# Side-chain swaps in a minibinder against ommochrome-binding protein

The target is ommochrome-binding protein from butterflies (Papilionoidea).

Target sequence: MRLLVILLLAVSIKARHIEKECTGIVVNDILQNEEILKTHVMSPYQLAMDYDTNTLFYSYSTEDSNVFQSAYLNLKTNEFGNIPGIAGGFANAVDNKKNTVYLGGKDGIYEFNYNSKTAQRLDITDDNIWQLIYKDKLYYSKYPEEHAYIFQNGRVERVPELINTRAMLLCVDDYNNIYFSNSSGLFIHKKANDAVIHIGDFNVNGFTYDVHGDIFFSTPDGIFSIDVAKKEVRNVAKIESVSVYGVAIDITGNIIYASEDSIIRLKPSAKNCPTEDATVTFY

Starting binder: MDGNRELTEDDFHEILEEFSDYFDEADLDELRDFLDDVMDRYPRMADLIRKFLEKMAELGEKRGKISMPLFYMQFRRFVQNNPEMREIFRENR

Predicted starting complex, target first:
């Protein structure tokens, strides 16, 4: 009895000490160090990784203009720049199998050229692009209508599964289910039974795939993952100090997030910080 | 509701004049169209739209410029962080 009481007190003291030292962002029970990748990039948005070149693509609004522009940052060399040749560059997506980088702006879709660091317009659409995402095919959303489109067989068409819904952001899993977001939250269109299910009131502002094709999304309050097999949404990182604008995952699985004026990477520290599980199951 | 005053044509002129320093002329026209569309479809949002526009005016004062993509980004966040607005959007899809 006396030894058990001493052991329980020691565990209690250690638990309080861990909580005191666990100030910051925690991912998978590990306290993260913040690495600032870029500053002075206002409202950075639509983050996308080219894993073959280790290059982050994003858009941002300059402090002196009301126009978004496309930009890149090589995460290995730290080479960065703005991407000329695109009107109002906003959206980014990468075909990581063919290493094609798609850029979307006010008047359609462009391809990034790594040799010239410029954008060349593609004969795909004249739409004002809000989002681009690539999963076996190129998808985009058109603003302000919030209509989702797919490019296939040399032409664009409405995503048939979403013909009757507003979709500002979307992504597709390996089973051809479509996750999409609008002002009413996060939804899934399930391929198997042609059903739309409301997942939750998540304020999604970005979807991304990691190097394995696993789905992550951001809200102003944090980073979430979608476990397709378990049909679960998990809060991977609660971010309370700043408002989050977007997400990408680097090649080693580290979270990159956008704040109001910066792009920041989370890197594991040596400190374990147990957290409560926070999952949402959808059927 | 009695407390939910609609945006009048004079209100629109006042808003557009205040925001003329923050938007390019083409974007100001797009802002006008957005406000007209939202108020036509969602008249119950008038007081909430005024609150949102007050926040955007503060942002314009701080930054000097507001693009329409930035405006929409902030509007979506405001709607999703406001339960009453989210409910209105759900009712009208």
């Amino acid at each position: 009895m006396r030894l058990l009481v001493i052991l329980l007190l020691a565990v209690s003291i250690k638990a309080r000490h861990i909580e005191k030292e666990c100030t910051g962002i925690v991912v998978n029970d590990i306290l993260q160090n913040e690495e600032i990748l870029k500053t002075h990039v206002m409202s950075p948005y639509q983050l996308a990784m080219d894993y073959d070149t280790n290059t982050l693509f994003y858009s941002y609004s300059t402090e002196d203009s009301n126009v978004f522009q496309s930009a890149y940052l090589n995460l290995k060399t730290n080479e960065f720049g703005n991407i000329p040749g695109i009107a109002g560059g906003f959206a980014n997506a990468v075909d990581n199998k063919k290493n094609t980088v798609y850029l979307g702006g006010k008047d359609g879709i462009y391809e990034f050229n790594y040799n010239s660091k410029t954008a060349q317009r593609l004969d795909i659409t004249d739409d004002n692009i809000w989002q681009l995402i690539y999963k076996d095919k190129l998808y985009y959303s058109k603003y302000p209508e919030e209509h989702a489109y797919i490019f296939q067989n040399g032409r664009v068409e409405r995503v048939p599964e979403l013909i009757n819904t507003r979709a500002m952001l979307l992504c597709v899993d390996d089973y051809n289910n479509i996750y999409f977001s609008n002002s009413s939250g996060l939804f899934i269109h399930k391929k198997a039974n042609d059903a739309v299910i409301h997942i939750g009131d998540f304020n999604v502002n970005g979807f991304t795939y990691d190097v394995h094709g696993d789905i992550f999304f951001s809200t102003p309050d944090g980073i979430f993952s979608i476990d397709v097999a378990k049909k679960e949404v998990r809060n991977v990182a609660k971010i309370e100090s700043v408002s989050v604008y977007g997400v990408a995952i680097d090649i080693t699985g580290n979270i990159i997030y956008a704040s109001e004026d910066s792009i920041i990477r989370l890197k594991p520290s040596a400190k374990n910080c147990p957290t409560e599980d926070a999952t949402v199951t959808f059927y | 509701m009695d407390g939910n005053r609609e945006l009048t044509e004079d209100d629109f002129h006042e808003i557009l004049e205040e925001f003329s320093d923050y938007f390019d002329e083409a974007d100001l026209d797009e802002l006008r169209d957005f406000l007209d569309d939202v108020m036509d479809r969602y008249p119950r949002m008038a007081d909430l739209i005024r609150k949102f526009l007050e926040k955007m005016a503060e942002l314009g004062e701080k930054r000097g410029k507001i693009s329409m993509p930035l405006f929409y980004m902030q509007f979506r966040r405001f709607v999703q962080n406001n339960p009453e607005m989210r409910e209105i959007f759900r009712e009208n899809r």

Every structure and binding effect here is computed rather than measured.

## The loop before helix 4 and the helices beyond

Step 1. Binder Ser67 rests against target Asn66 and hydrogen-bonds to its backbone, while binder Arg90 forms a salt bridge with target Asp201. What do S67E and R90K do together?

Prediction: The predicted effect is negative, so the start remains the running best. The variant has no reliable placement on the target, leaving no contacts to explain the loss.

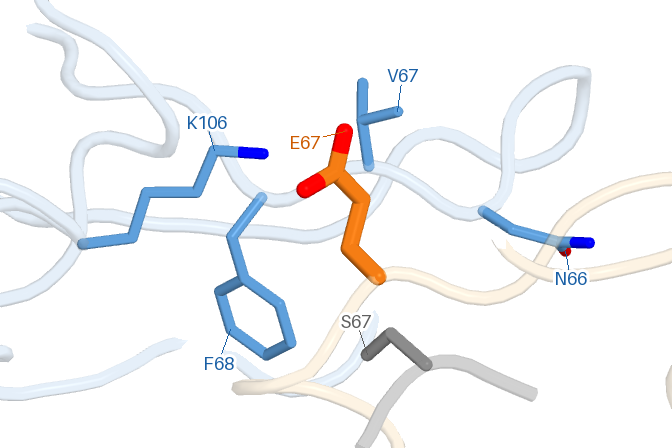
S67E near target Asn66, Val67 and Phe68, with the old side chain gray, the new one orange and target residues blue. Only one of the repeated predictions is pictured each time, with dashes for its possible hydrogen bonds; the description keeps to bonds found in a majority of the models.

Step 2. Binder Tyr72 lies against target Trp130 and Tyr143. How does Y72D fare?

Prediction: It is predicted to bind more weakly and is dropped. Its placement is uncertain, but a small, charged aspartate probably suits these aromatic rings poorly.

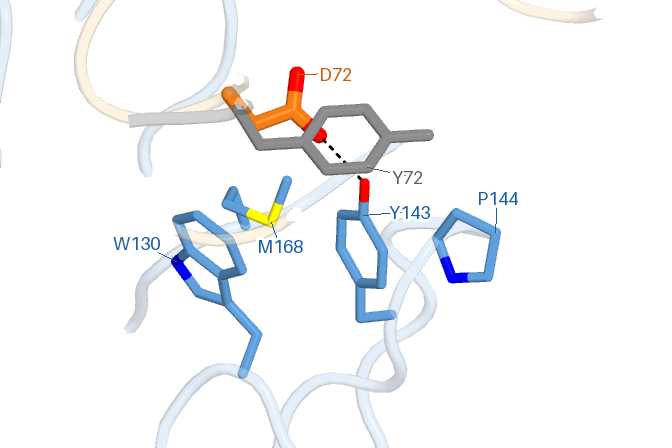
Y72D beside target Trp130, Tyr143 and Pro144.

## The periphery

Step 3. Binder Ser20, in helix 1, and Tyr42, in a loop, have no lasting contact with the target. What follows from S20K with Y42H?

Prediction: The pair is predicted to be advantageous and enters the running best. Neither new residue engages the target steadily. Elsewhere, binder Phe34 meets target Pro144, binder Arg76 meets target Tyr143, and a hydrogen bond to the target's Val204 backbone passes from binder Arg76 to Gln80. The benefit seems indirect and cannot be assigned to either swap.

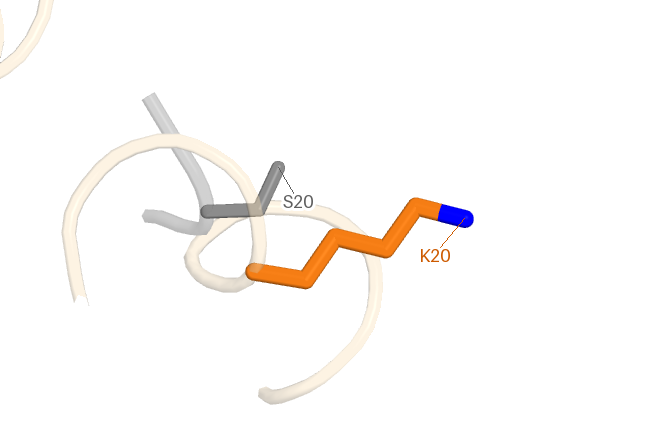
S20K, with no target residue near enough to draw.

## Polar contacts around the site

Step 4. Binder Ser67 and Arg90 still pair with target Asn66 and Asp201. What happens with S67D and R90D?

Prediction: The predicted effect is strongly negative, and neither swap stays. The binder shifts, its Asp67 bonding to the target's Phe68 backbone and its Asp90 to target Arg166 and Ser184. Repulsion from target Asp201 may contribute. New polar bonds evidently need not make up for the arrangement they replace.

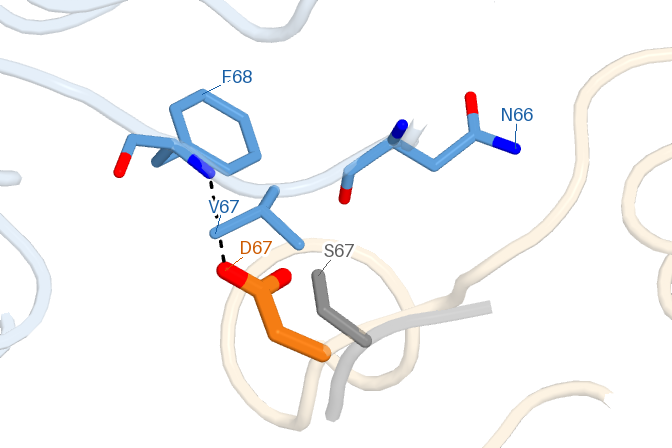
S67D beside target Asn66, Val67 and Phe68.

Step 5. In helix 4, binder Gln80 hydrogen-bonds to the backbone of target Asn203 and Val204 and touches target Pro220. What does Q80E do?

Prediction: The swap is predicted to be damaging and is discarded. Glu80 keeps only packing against target Asn203. Its side chain cannot donate hydrogen bonds, and its charge may be costly here.

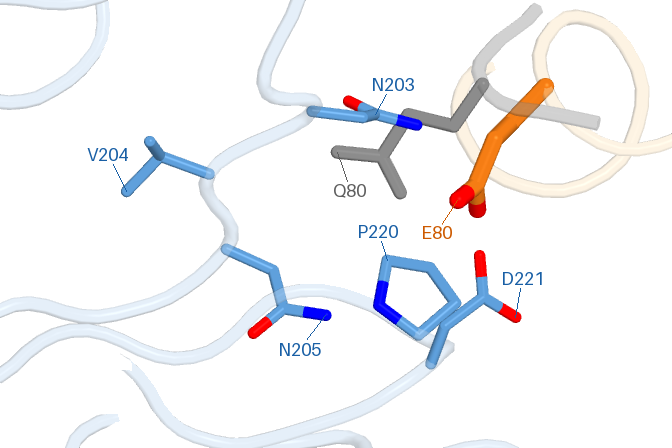
Q80E near target Asn203, Val204 and Pro220.

Step 6. Binder Arg63, in helix 3, bonds to the target's Thr62 backbone, and binder Phe89, in helix 5, leans on target Ser183. How do R63S and F89T fare?

Prediction: This variant is predicted to bind more weakly, so the running best stands. Ser63 and Thr89 hydrogen-bond to target Asn66 and Ser183 respectively, but the contacts gained in step 3 vanish. The shorter side chains may support that fit less well.

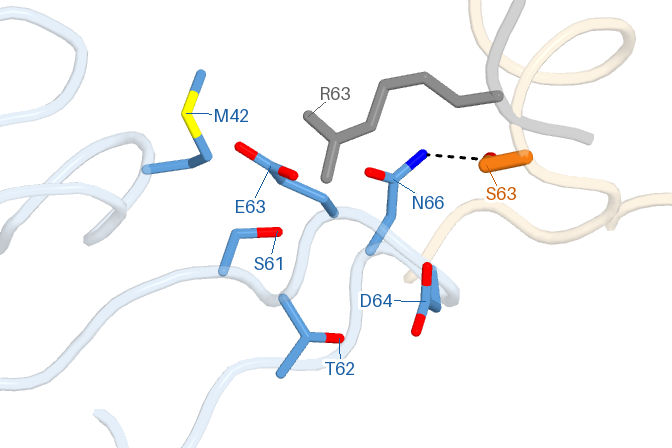
R63S near target Thr62, Glu63 and Asn66.

## Helix 4 and its neighbours

Step 7. Binder Ile66, in a loop, grazes target Asn66, while binder Arg77 lies against target Tyr245. What comes of I66Q with R77F?

Prediction: The pair is predicted to be very damaging and is set aside. No dependable pose emerges. Losing either a hydrophobic loop residue or a flexible positive charge could be responsible.

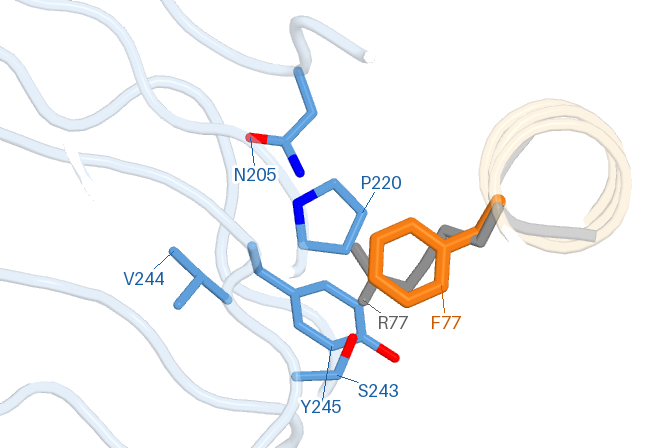
R77F, laid onto the earlier design's pose, near target Ser243, Val244 and Tyr245.

Step 8. Binder Arg41, in helix 2, sits near the like charge of target Arg166, and binder Arg76 contacts target Tyr143 and Met168. What about R41Q with R76D?

Prediction: The variant is predicted to bind far more weakly and is dropped. It finds no convincing position. Aspartate lacks arginine's reach and its attraction to aromatic rings, which plausibly outweighs any relief of repulsion at position 41.

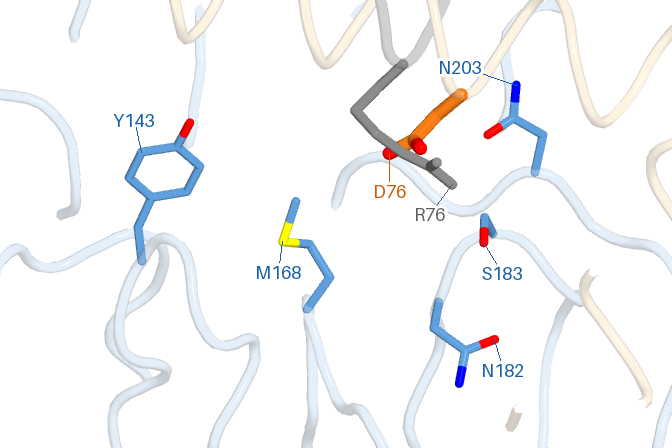
R76D near target Tyr143 and Met168.

Step 9. Binder Glu17, in helix 1, has no steady target partner, whereas binder Pro69 rests on target Phe68 and Phe90. What do E17R and P69Q bring?

Prediction: The predicted effect is positive, and both join the running best. Gln69 keeps both ring contacts, reaches target Lys106 and hydrogen-bonds to the target's Gly88 backbone. Arg17 makes no steady contact, so glutamine's added reach is the likelier cause, though it is not tested alone.

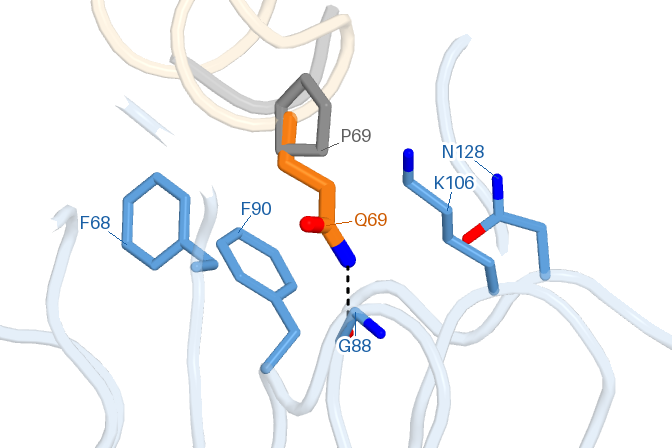
P69Q among target Phe68, Gly88, Phe90 and Lys106.

Step 10. Binder Tyr72 touches target Trp130, Tyr143 and Pro144. Binder Arg77 lies on target Tyr245 and hydrogen-bonds to target Ser243 and Val244. How do Y72S and R77V fare?

Prediction: Their predicted effect is strongly negative, and the running best holds. Ser72 still touches both target rings and bonds to Tyr143, but loses Pro144. Val77 keeps its packing without the hydrogen bonds. Smaller side chains probably fill this surface less completely.

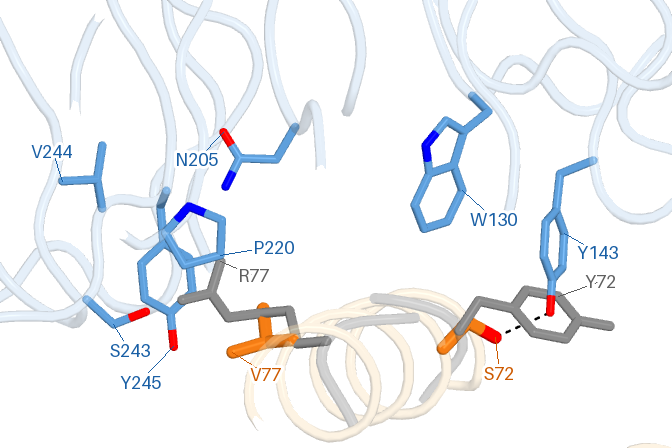
R77V and Y72S with target Trp130, Tyr143 and Tyr245.

Step 11. Binder Phe75 only brushes target Tyr143. What does F75V do?

Prediction: This lone swap is predicted to be highly damaging and is not kept. Val75 has no stable target contact, and binder Phe34 and Arg76 lose target Pro144 and Tyr143 respectively. The ring may brace the binder so that other residues meet the target.

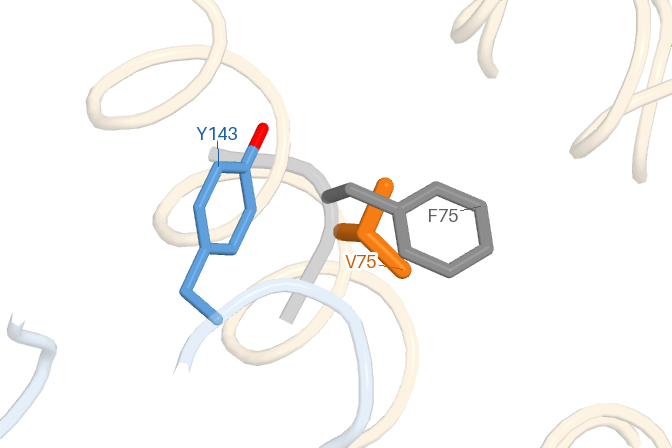
F75V near target Tyr143.

Step 12. Binder Leu70 sits against target Asn66 and Phe68. What is the effect of L70F?

Prediction: The variant is predicted to bind more tightly and becomes the running best. Phe70 adds contacts with target Ser61 and Val67, and binder Arg63 settles against target Asp64 and Ser65, although some nearby contacts are lost. The larger ring may fit this target loop more fully.

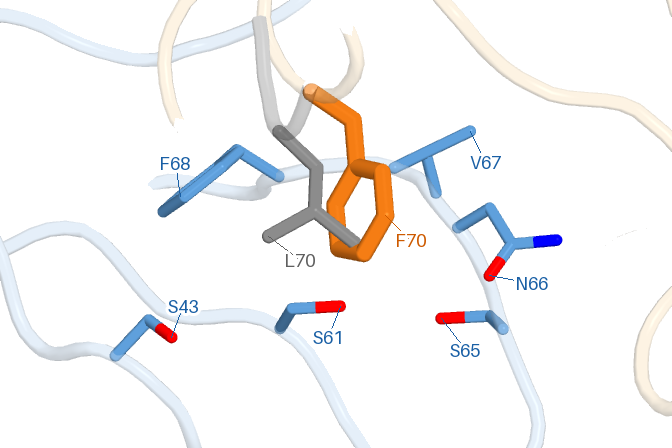
L70F beside target Ser61, Asn66, Val67 and Phe68.

Step 13. Binder Arg77 now bonds to target Ser43 and lies on target Tyr245, while binder Gln80 bonds to target Asn203. What happens with R77K and Q80M?

Prediction: The pair is predicted to be tolerated, leaving the running best unchanged. Both hydrogen bonds go, but packing against target Tyr245 and Asn203 remains. Length and suitable charge may matter more than these bonds.

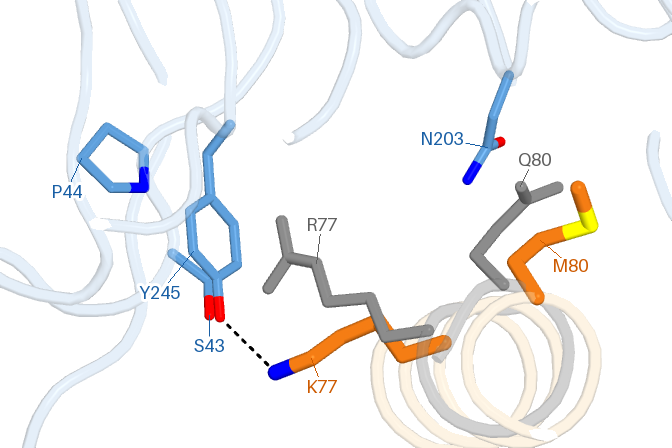
R77K and Q80M with target Ser43, Asn203 and Tyr245.

Step 14. Binder His42 has no steady target contact, and binder Phe70 spans target Ser61 and Asn66 through Phe68. What do the reversals H42Y and F70L do?

Prediction: The predicted effect is about neutral, and the running best keeps His42 and Phe70. Leu70 returns to touching only target Asn66 and Phe68. The contacts do not explain why this costs so little, which tempers the lesson of step 12.

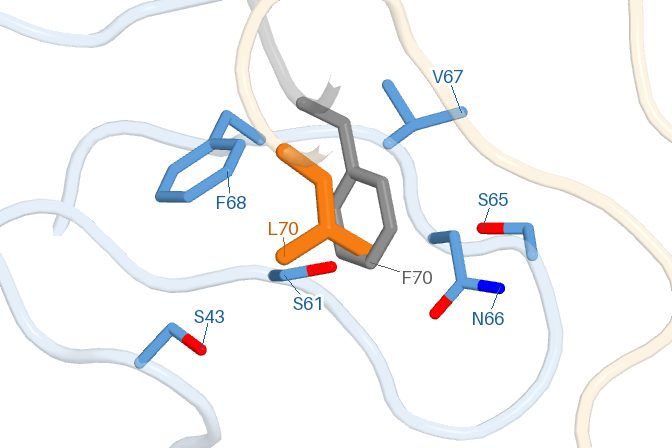
F70L beside target Ser61, Asn66 and Phe68.

Step 15. Binder Gln74 skims target Ser43, and binder Gln80 bonds to target Asn203. How does Q74H with Q80M fare?

Prediction: These swaps are predicted to be tolerated but are not carried forward. His74 stays marginal, while Met80 lies against target Ser183 and Asn203, bonding to the latter through its own backbone. An amide side chain again seems dispensable at position 80.

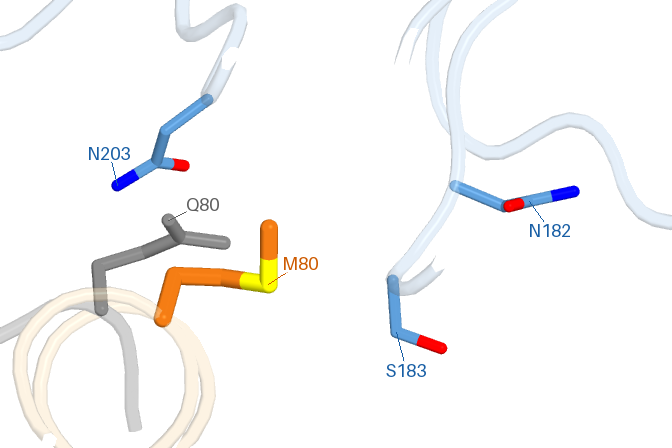
Q80M near target Asn182, Ser183 and Asn203.

Step 16. Binder Phe75 lightly touches target Tyr143, and binder Gln80 still meets target Asn203. What follows from F75S with Q80M?

Prediction: The variant is predicted to bind much more weakly and is discarded. Met80 touches target Ser183 and Asn203, but Ser75 has no steady partner, and binder Phe34 again loses target Pro144. Since Q80M is tolerated in other pairs and F75V is damaging alone, the missing ring is the likely cause.

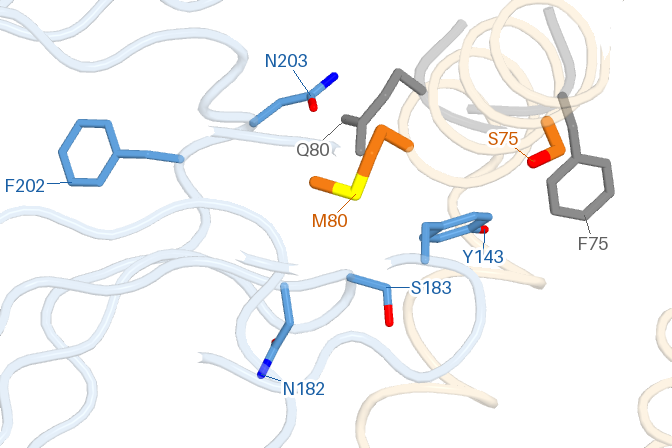
Q80M and F75S with target Tyr143, Ser183 and Asn203.

## The whole interface

The overall best comes from step 12. It carries E17R, S20K, Y42H, P69Q and L70F, and is predicted to bind far more tightly than the start.

Final binder: MDGNRELTEDDFHEILREFKDYFDEADLDELRDFLDDVMDRHPRMADLIRKFLEKMAELGEKRGKISMQFFYMQFRRFVQNNPEMREIFRENR

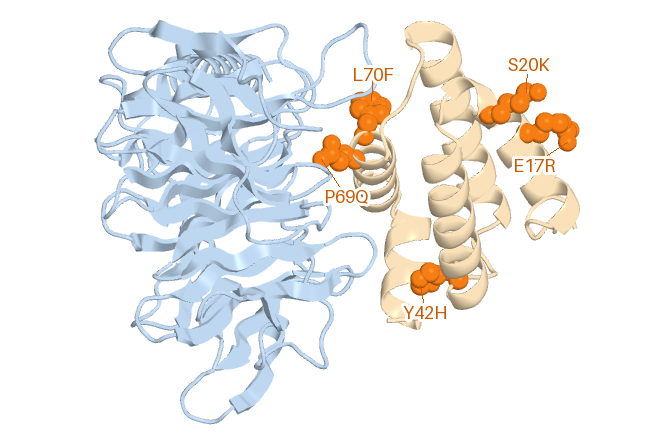
The final complex, target pale blue and binder pale orange, with side chains that differ from the start as orange spheres.

The predictions favor long or aromatic side chains along binder helix 4, facing the target's rings. Binder Tyr72 and Arg76 cover target Trp130 and Tyr143, while binder Met73, never swapped, sits among target Tyr45, Phe68, Phe90 and Trp130. Position 77 appears to suit arginine or lysine against target Tyr245. Binder Phe75 is favored despite its scant contact.

Near the start of that helix, the predictions lean toward glutamine at 69 and a large hydrophobic residue at 70, with an uncertain edge for phenylalanine. Position 80 accepts neutral glutamine or methionine.

They disfavor acids at 72 and 80 and small residues at 75. On evidence from paired swaps only, they also discourage acids at 67 and 76, hydrophobic replacements at 77, and changing binder Arg63, Ile66, Phe89 or the salt-bridging Arg90.